The target was a tetratricopeptide repeat protein from Flavobacterium, possibly a single domain of it.

Target sequence: MRKIILTLILLCFSISYSQKSNDFVESGRLKYFQKKYAEALIDFDNAIKLDPKNAEAYFEKGLLYDASPELIQSFMRSFDYVMDNFNTAIQLNPNYDLAYFYRGLRKDKLGDYRGAISDYNKAIEIKQNDDDYYTYRGISKFKLKDNNGALIDYNKAIEINPKHAFPYGLRGVLKYNLGLKEEACLDFSKAGELGDKLSYDYIKQYCN

The site was largely helical, mixing aromatic and aliphatic side chains with charged patches. The binder was a nanobody, and both chains are numbered sequentially, without an antibody numbering scheme.

Starting nanobody: EVQLVESGGGLVQAGGSLRLSCVASGIIFKHNYMAWYRQPPGNERDWVATILSSRTYYADSVKGRFTVSRDNAKNTLYLQMNSLEPEDTATYYCWDMRRNIWGQGTLVTVSS

Backbone model:
């Protein structure tokens, strides 16, 4: 009886601290939207103080440091605080598909295309019907010269969301590099129909 | 290349409604904070509303009156503005957080 009551009381305090931590995450987001980056950082740090296992707070810090690298003191800039916060978010929540996706985007930006693909694979494993996860895995595969893998991923992204212009443009460029000019030009035309006006520059230069 | 195009602005009487649209191309729309900001004449650009996935966020001045939504298939962000007040008069801008890009804006004028 006494241990059960104490366990229930501790669970109630944990839920309350978790809710207060989430309130700080929401406050930090609002400040981020207002471009009050230093104040947003304070709120995310307060969220972590209240609940050090709040994966979302670390994820938002990672996004904040990526948007505002000036928040990092100059003597600490050799350390990748963006990556560190994404790593912590994933460690605290291994099913955080969005954190894997953004870590993959950062790895790709840093030239670690194989690491990016590995993170996109995890995002896809968690959420199999997301066209952006395939689109960006295809981009990293293309940068590794895995043209067949990139094509498969662009096709899957288009299957999931046939009205998104971006994968059509990417597939068009890939097909053109493979010597499939007619197919590439159809993809550029479709991307243009869907709102990608840069595809008409490709059509004018390469398809006529 | 990333492009944002706002539309749907115009002149409306106080108490009326407008629906703004922002068509996005060449961007990661679904997993990206997309937002509406507004710039009243002679003032700084103020945050209005943000959406990520199904989560929405609103400035206190517009809560209950404005609704942000999106259509992922059309890569279109919407702002439904109800119960408009003269203080809502502004140029309204669509914003992409990840790439820090803005549309050209659409003017909303609310008359007394």

At the outset, the nanobody's CDR1 lay near the target's F101 and D130, CDR2 near R29 and F33, and CDR3 near Y32 and L105. All structures and binding effects here were predicted by computer and are not experimental findings.

## Trial 1: position 31

With H31->N introduced in CDR1, predicted affinity rose, and the mutation was kept. Like histidine, asparagine touched the target's L98 and hydrogen-bonded to D130 and, through the backbone, Y102. It traded packing on D130 and Y133 for packing on F101 and a hydrogen bond to D132. A compact amide donor probably suited this acidic patch.

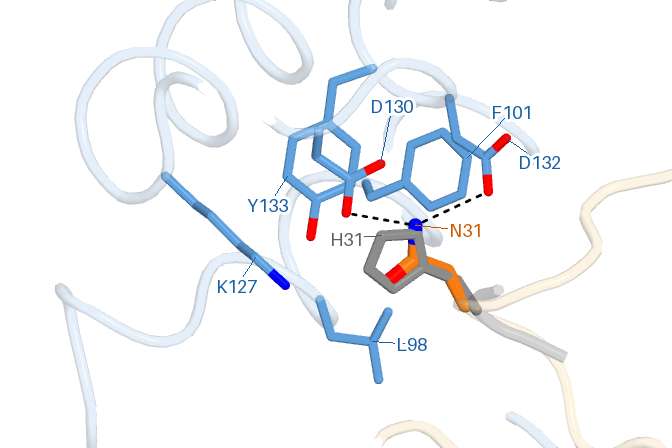
H31->N near the target's F101, D130 and D132, with the old side chain gray, the new one orange and target residues blue. These views use one predicted model apiece and draw its polar contacts as dashes; the text goes by what most predictions agree on, which may be fewer bonds.

## Trial 2: positions 31 and 98

According to the prediction, N31->R with R98->K in CDR3 made the binder far worse at holding the target. No reliable pose emerged. Long arginine may not have fitted asparagine's hydrogen-bonding niche, or lysine may have packed poorly on the target's L105; the effects could not be separated.

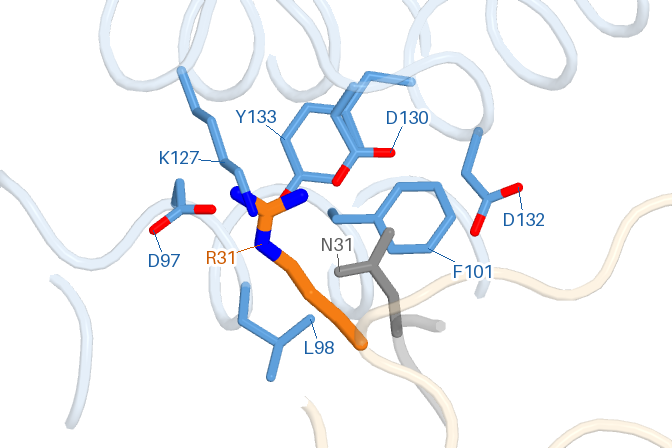
N31->R laid onto the earlier pose, near the target's L98, F101, D130 and D132.

## Trial 3: position 50

In silico, the T50->D variant's affinity fell far below that of the best design so far. This CDR2 threonine had rested against the target's F33, and the variant could not be placed confidently. Burying a carboxylate beside an aromatic ring may have been costly.

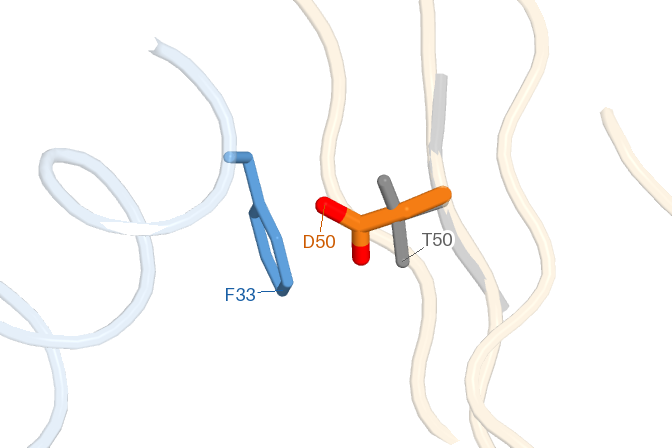
T50->D laid onto the earlier pose, beside the target's F33.

## Trial 4: position 27

With I27->S introduced in CDR1, predicted affinity fell. Isoleucine had only grazed the target's Y136 and H164, and serine grazed H164 and F166. Elsewhere, the binder's Y33 stopped packing on the target's E60. Such faint local contacts explained little, though isoleucine may have helped shape the loop.

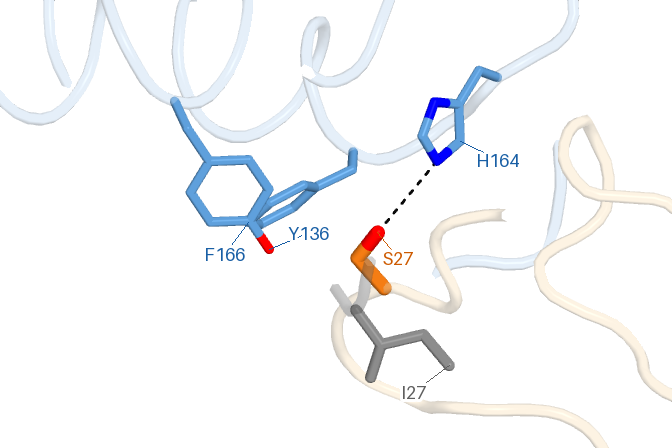
I27->S near the target's Y136, H164 and F166.

## Trial 5: position 30

The prediction was that K30->R in CDR1 left the binder much worse at holding the target. Lysine had formed salt bridges with the target's D130 and D131. Arginine preserved the charge yet gave no dependable pose, suggesting that side-chain shape mattered too.

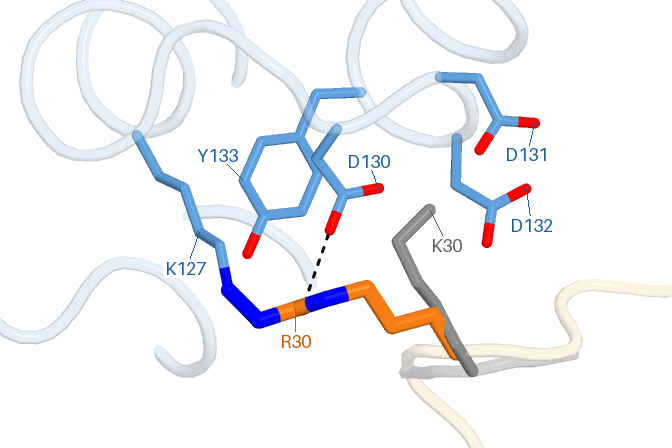
K30->R near the target's D130, D131 and D132.

## Trial 6: positions 28 and 97

In silico, combining I28->T in CDR1 with M97->D in CDR3 lowered affinity relative to the best design so far. Isoleucine's packing on the target's F101, L105 and Y136 gave way to a backbone hydrogen bond with H164. Aspartate retained methionine's contact with the target's Y32 and added a hydrogen bond there, but lost L63.

Neighbouring CDR1 residues gained contacts, while the binder's Y33 and W95 lost packing. The new polar bonds apparently did not repay the lost hydrophobic contact, though neither mutation could be blamed alone.

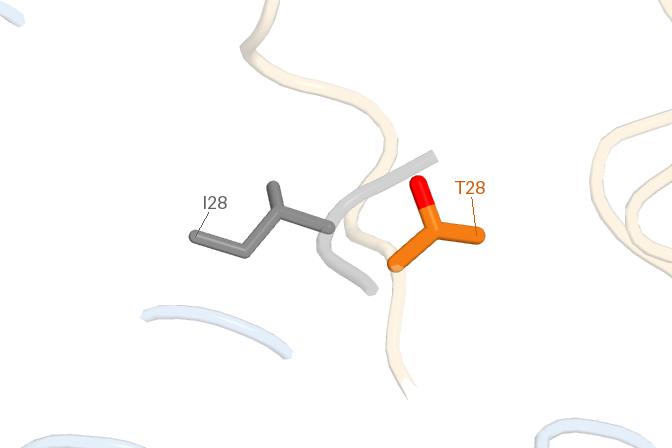
I28->T with the old binder laid onto the new pose and no target residue close enough to draw.

## Trial 7: position 30

With K30->Y introduced, predicted affinity dropped sharply, and no credible pose remained. Tyrosine could not reproduce the salt bridges to the target's D130 and D131. Together with the arginine result, this suggested a need for lysine's slender shape as well as its charge.

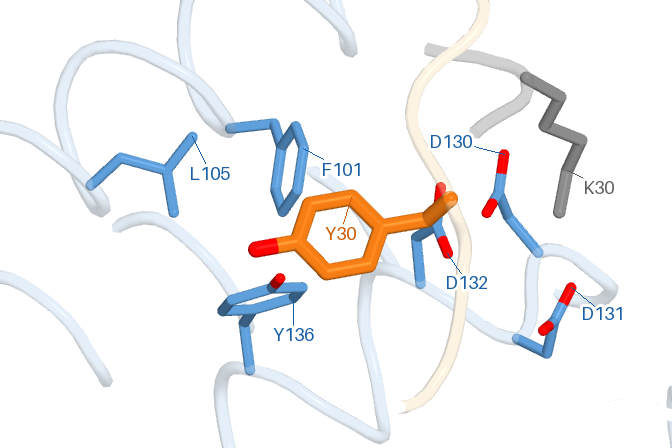
K30->Y laid onto the earlier pose, near the target's D130, D131, D132 and Y136.

## Trial 8: position 97

According to the prediction, M97->V weakened the binder's hold. Valine still met the target's Y32 but not L63. The binder's R98 exchanged packing on L105 for a salt bridge to D66, its W95 moved from Y32 to K35, and its N100 hydrogen-bonded to K35. Since aspartate had also missed L63, methionine's reach probably mattered.

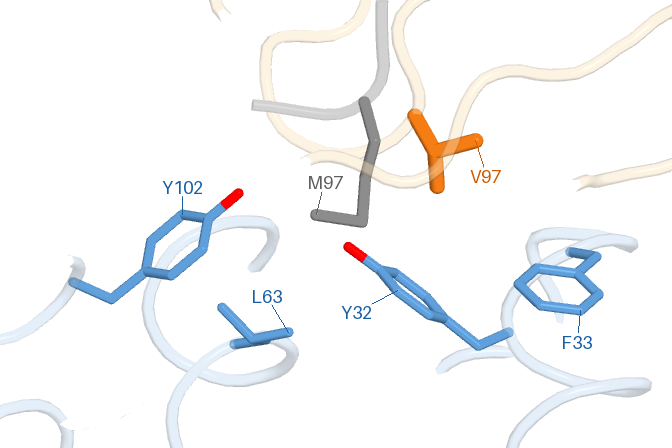
M97->V near the target's Y32, F33, L63 and Y102.

## Trial 9: position 57

In silico, the Y57->K variant bound far more weakly than the best design so far. This CDR2 tyrosine had lain across the target's E26, R29, L30 and F33, hydrogen-bonding to R29. Lysine yielded no trustworthy pose, plausibly because it lacked the broad ring.

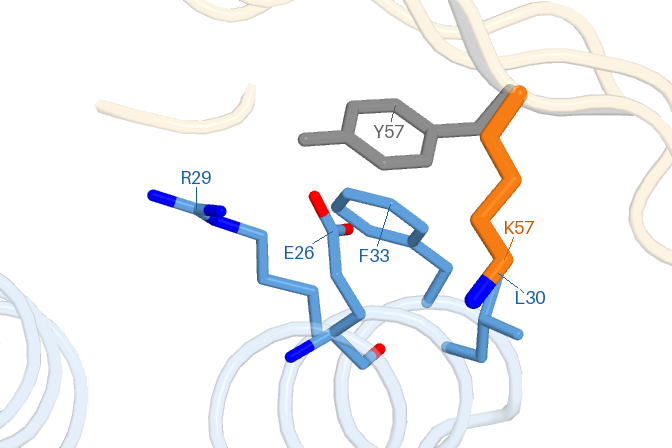
Y57->K laid onto the earlier pose, near the target's E26, R29, L30 and F33.

## Trial 10: position 57

With Y57->D introduced, predicted affinity fell steeply, again without a reliable pose. Aspartate might have paired with the target's R29, but could hardly cover L30 and F33. The poor showing of either charge pointed to a need for aromatic surface.

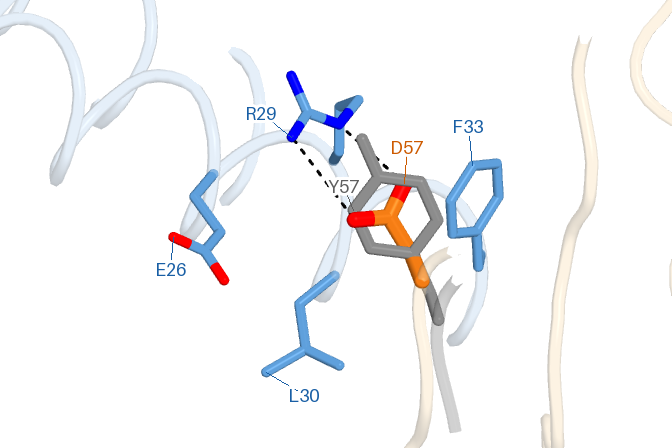
Y57->D near the target's E26, R29, L30 and F33.

## Trial 11: position 50

According to the prediction, T50->V made the binder far worse at holding the target, and its placement became uncertain. Valine is nearly threonine's shape, so packing on the target's F33 did not explain this. Both valine and aspartate lack threonine's hydroxyl, which may have supported the binder's local structure.

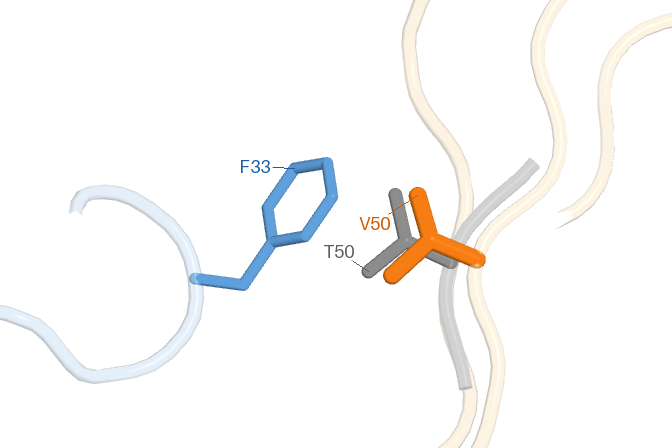
T50->V beside the target's F33.

## Trial 12: position 98

In silico, the R98->Y variant's affinity improved over the best design so far, and the mutation was carried forward. Arginine had packed on the target's L105, whereas tyrosine covered both L105 and Y102. A flat ring probably matched this aromatic and aliphatic surface better than a flexible cation.

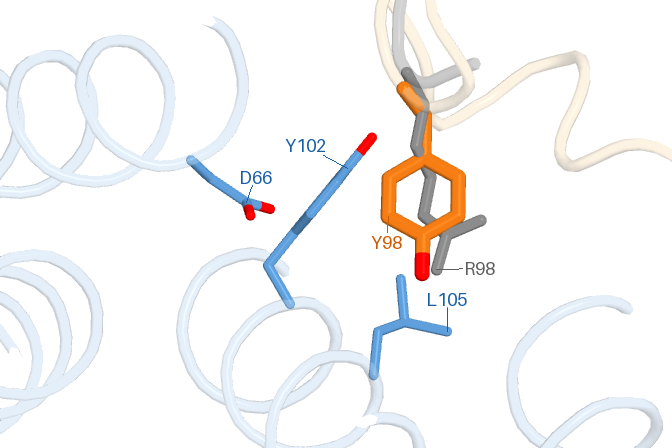
R98->Y near the target's D66, Y102 and L105.

## Trial 13: positions 29 and 31

With F29->Y and N31->I introduced in CDR1, predicted affinity fell greatly, leaving no convincing pose. Phenylalanine had only brushed the target's D132, while asparagine had hydrogen-bonded to D130 and D132. Isoleucine's side chain cannot make those bonds, a plausible cause, although tyrosine's contribution was not isolated.

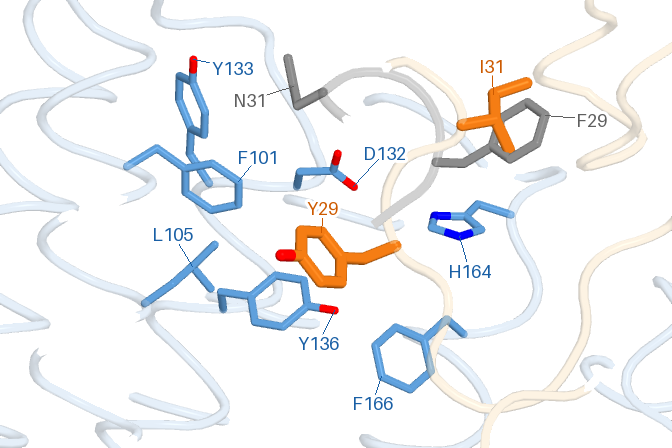
N31->I and F29->Y laid onto the earlier pose, near the target's F101, D132 and Y136.

## Trial 14: position 50

According to the prediction, T50->V, now on the design carrying Y98, again made the binder's hold far worse. Threonine's contact with the target's F33 was replaced by an unresolved pose. The repeat supported a specific preference for threonine without revealing its cause.

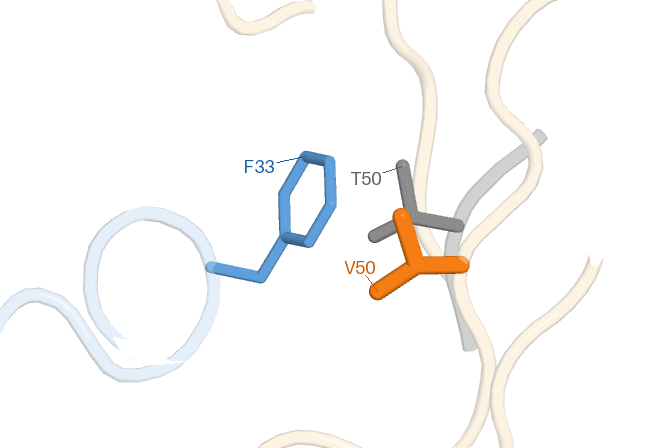
T50->V next to the target's F33.

## Trial 15: positions 52 and 99

In silico, L52->M in CDR2 with R99->Y in CDR3 raised affinity above the best design so far, and both were kept. Leucine had made no consistent contact, but the longer methionine reached the target's L98. Tyrosine, like arginine, merely skimmed the target's Y136. The added hydrophobic contact was a plausible explanation, but neither mutation was tested alone.

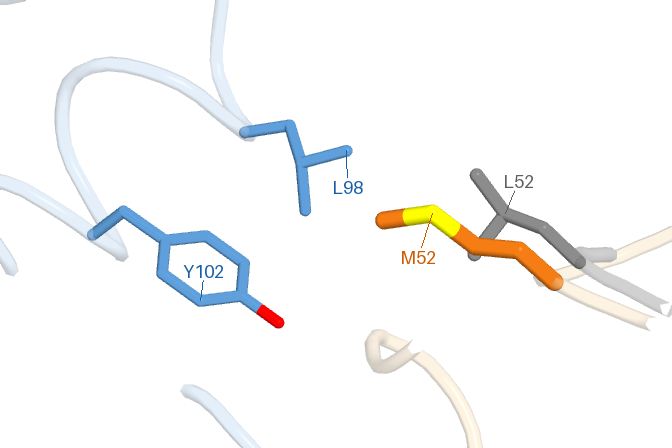
L52->M near the target's L98 and Y102.

## Trial 16: position 33

With Y33->L introduced in CDR1, predicted affinity fell sharply, and no pose could be trusted. Tyrosine had packed on the target's F33 and E60 and hydrogen-bonded to R29 and E60. Leucine offered neither ring nor hydroxyl, so hydrophobicity alone seemed insufficient.

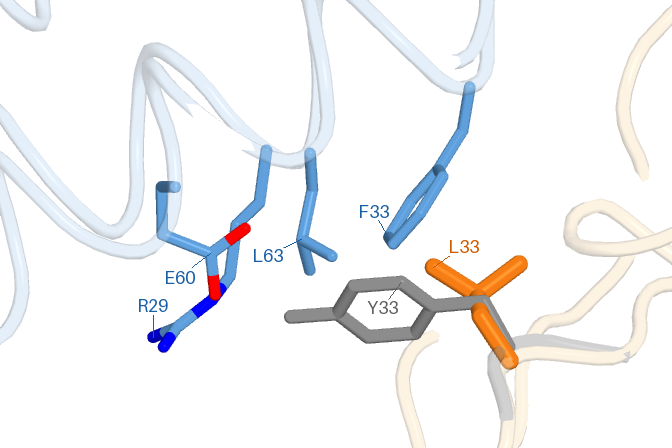
Y33->L laid onto the earlier pose, near the target's R29, F33, E60 and L63.

## The overall best design

The best design came from trial 15 and carried H31->N, L52->M, R98->Y and R99->Y. It was predicted to bind far better than the starting nanobody, with moderate confidence in the modelled interface.

Final nanobody: EVQLVESGGGLVQAGGSLRLSCVASGIIFKNNYMAWYRQPPGNERDWVATIMSSRTYYADSVKGRFTVSRDNAKNTLYLQMNSLEPEDTATYYCWDMYYNIWGQGTLVTVSS

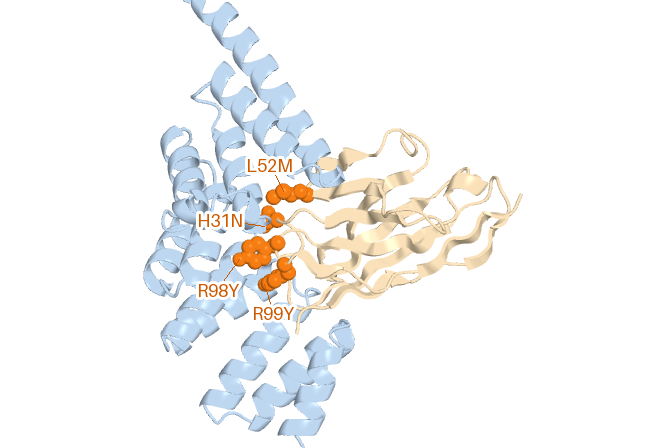
The final complex, with the target pale blue, the binder pale orange and side chains differing from the start as orange spheres.

## What this target wanted

Around the target's R29 and F33, the predictions favored tyrosines at binder positions 33 and 57, combining packing with hydrogen bonds, and threonine at 50. The binder's framework Y37 and W47 also packed there but were not varied. At the acidic D130 to D132 patch, the predictions favored lysine at binder position 30 and a compact hydrogen-bond donor, asparagine, at 31.

On the hydrophobic surfaces, they favored a ring at binder position 98 against the target's Y102 and L105, and methionine at 97 reaching Y32 and L63. The binder's I27 was preferred to serine, while support for its I28, M52 and Y99 came only from paired mutations.

The predictions argued against replacing the binder's Y57 with a charge, stripping the ring from its Y33 or shortening its M97. Even conservative swaps such as K30->R and T50->V were changes to avoid.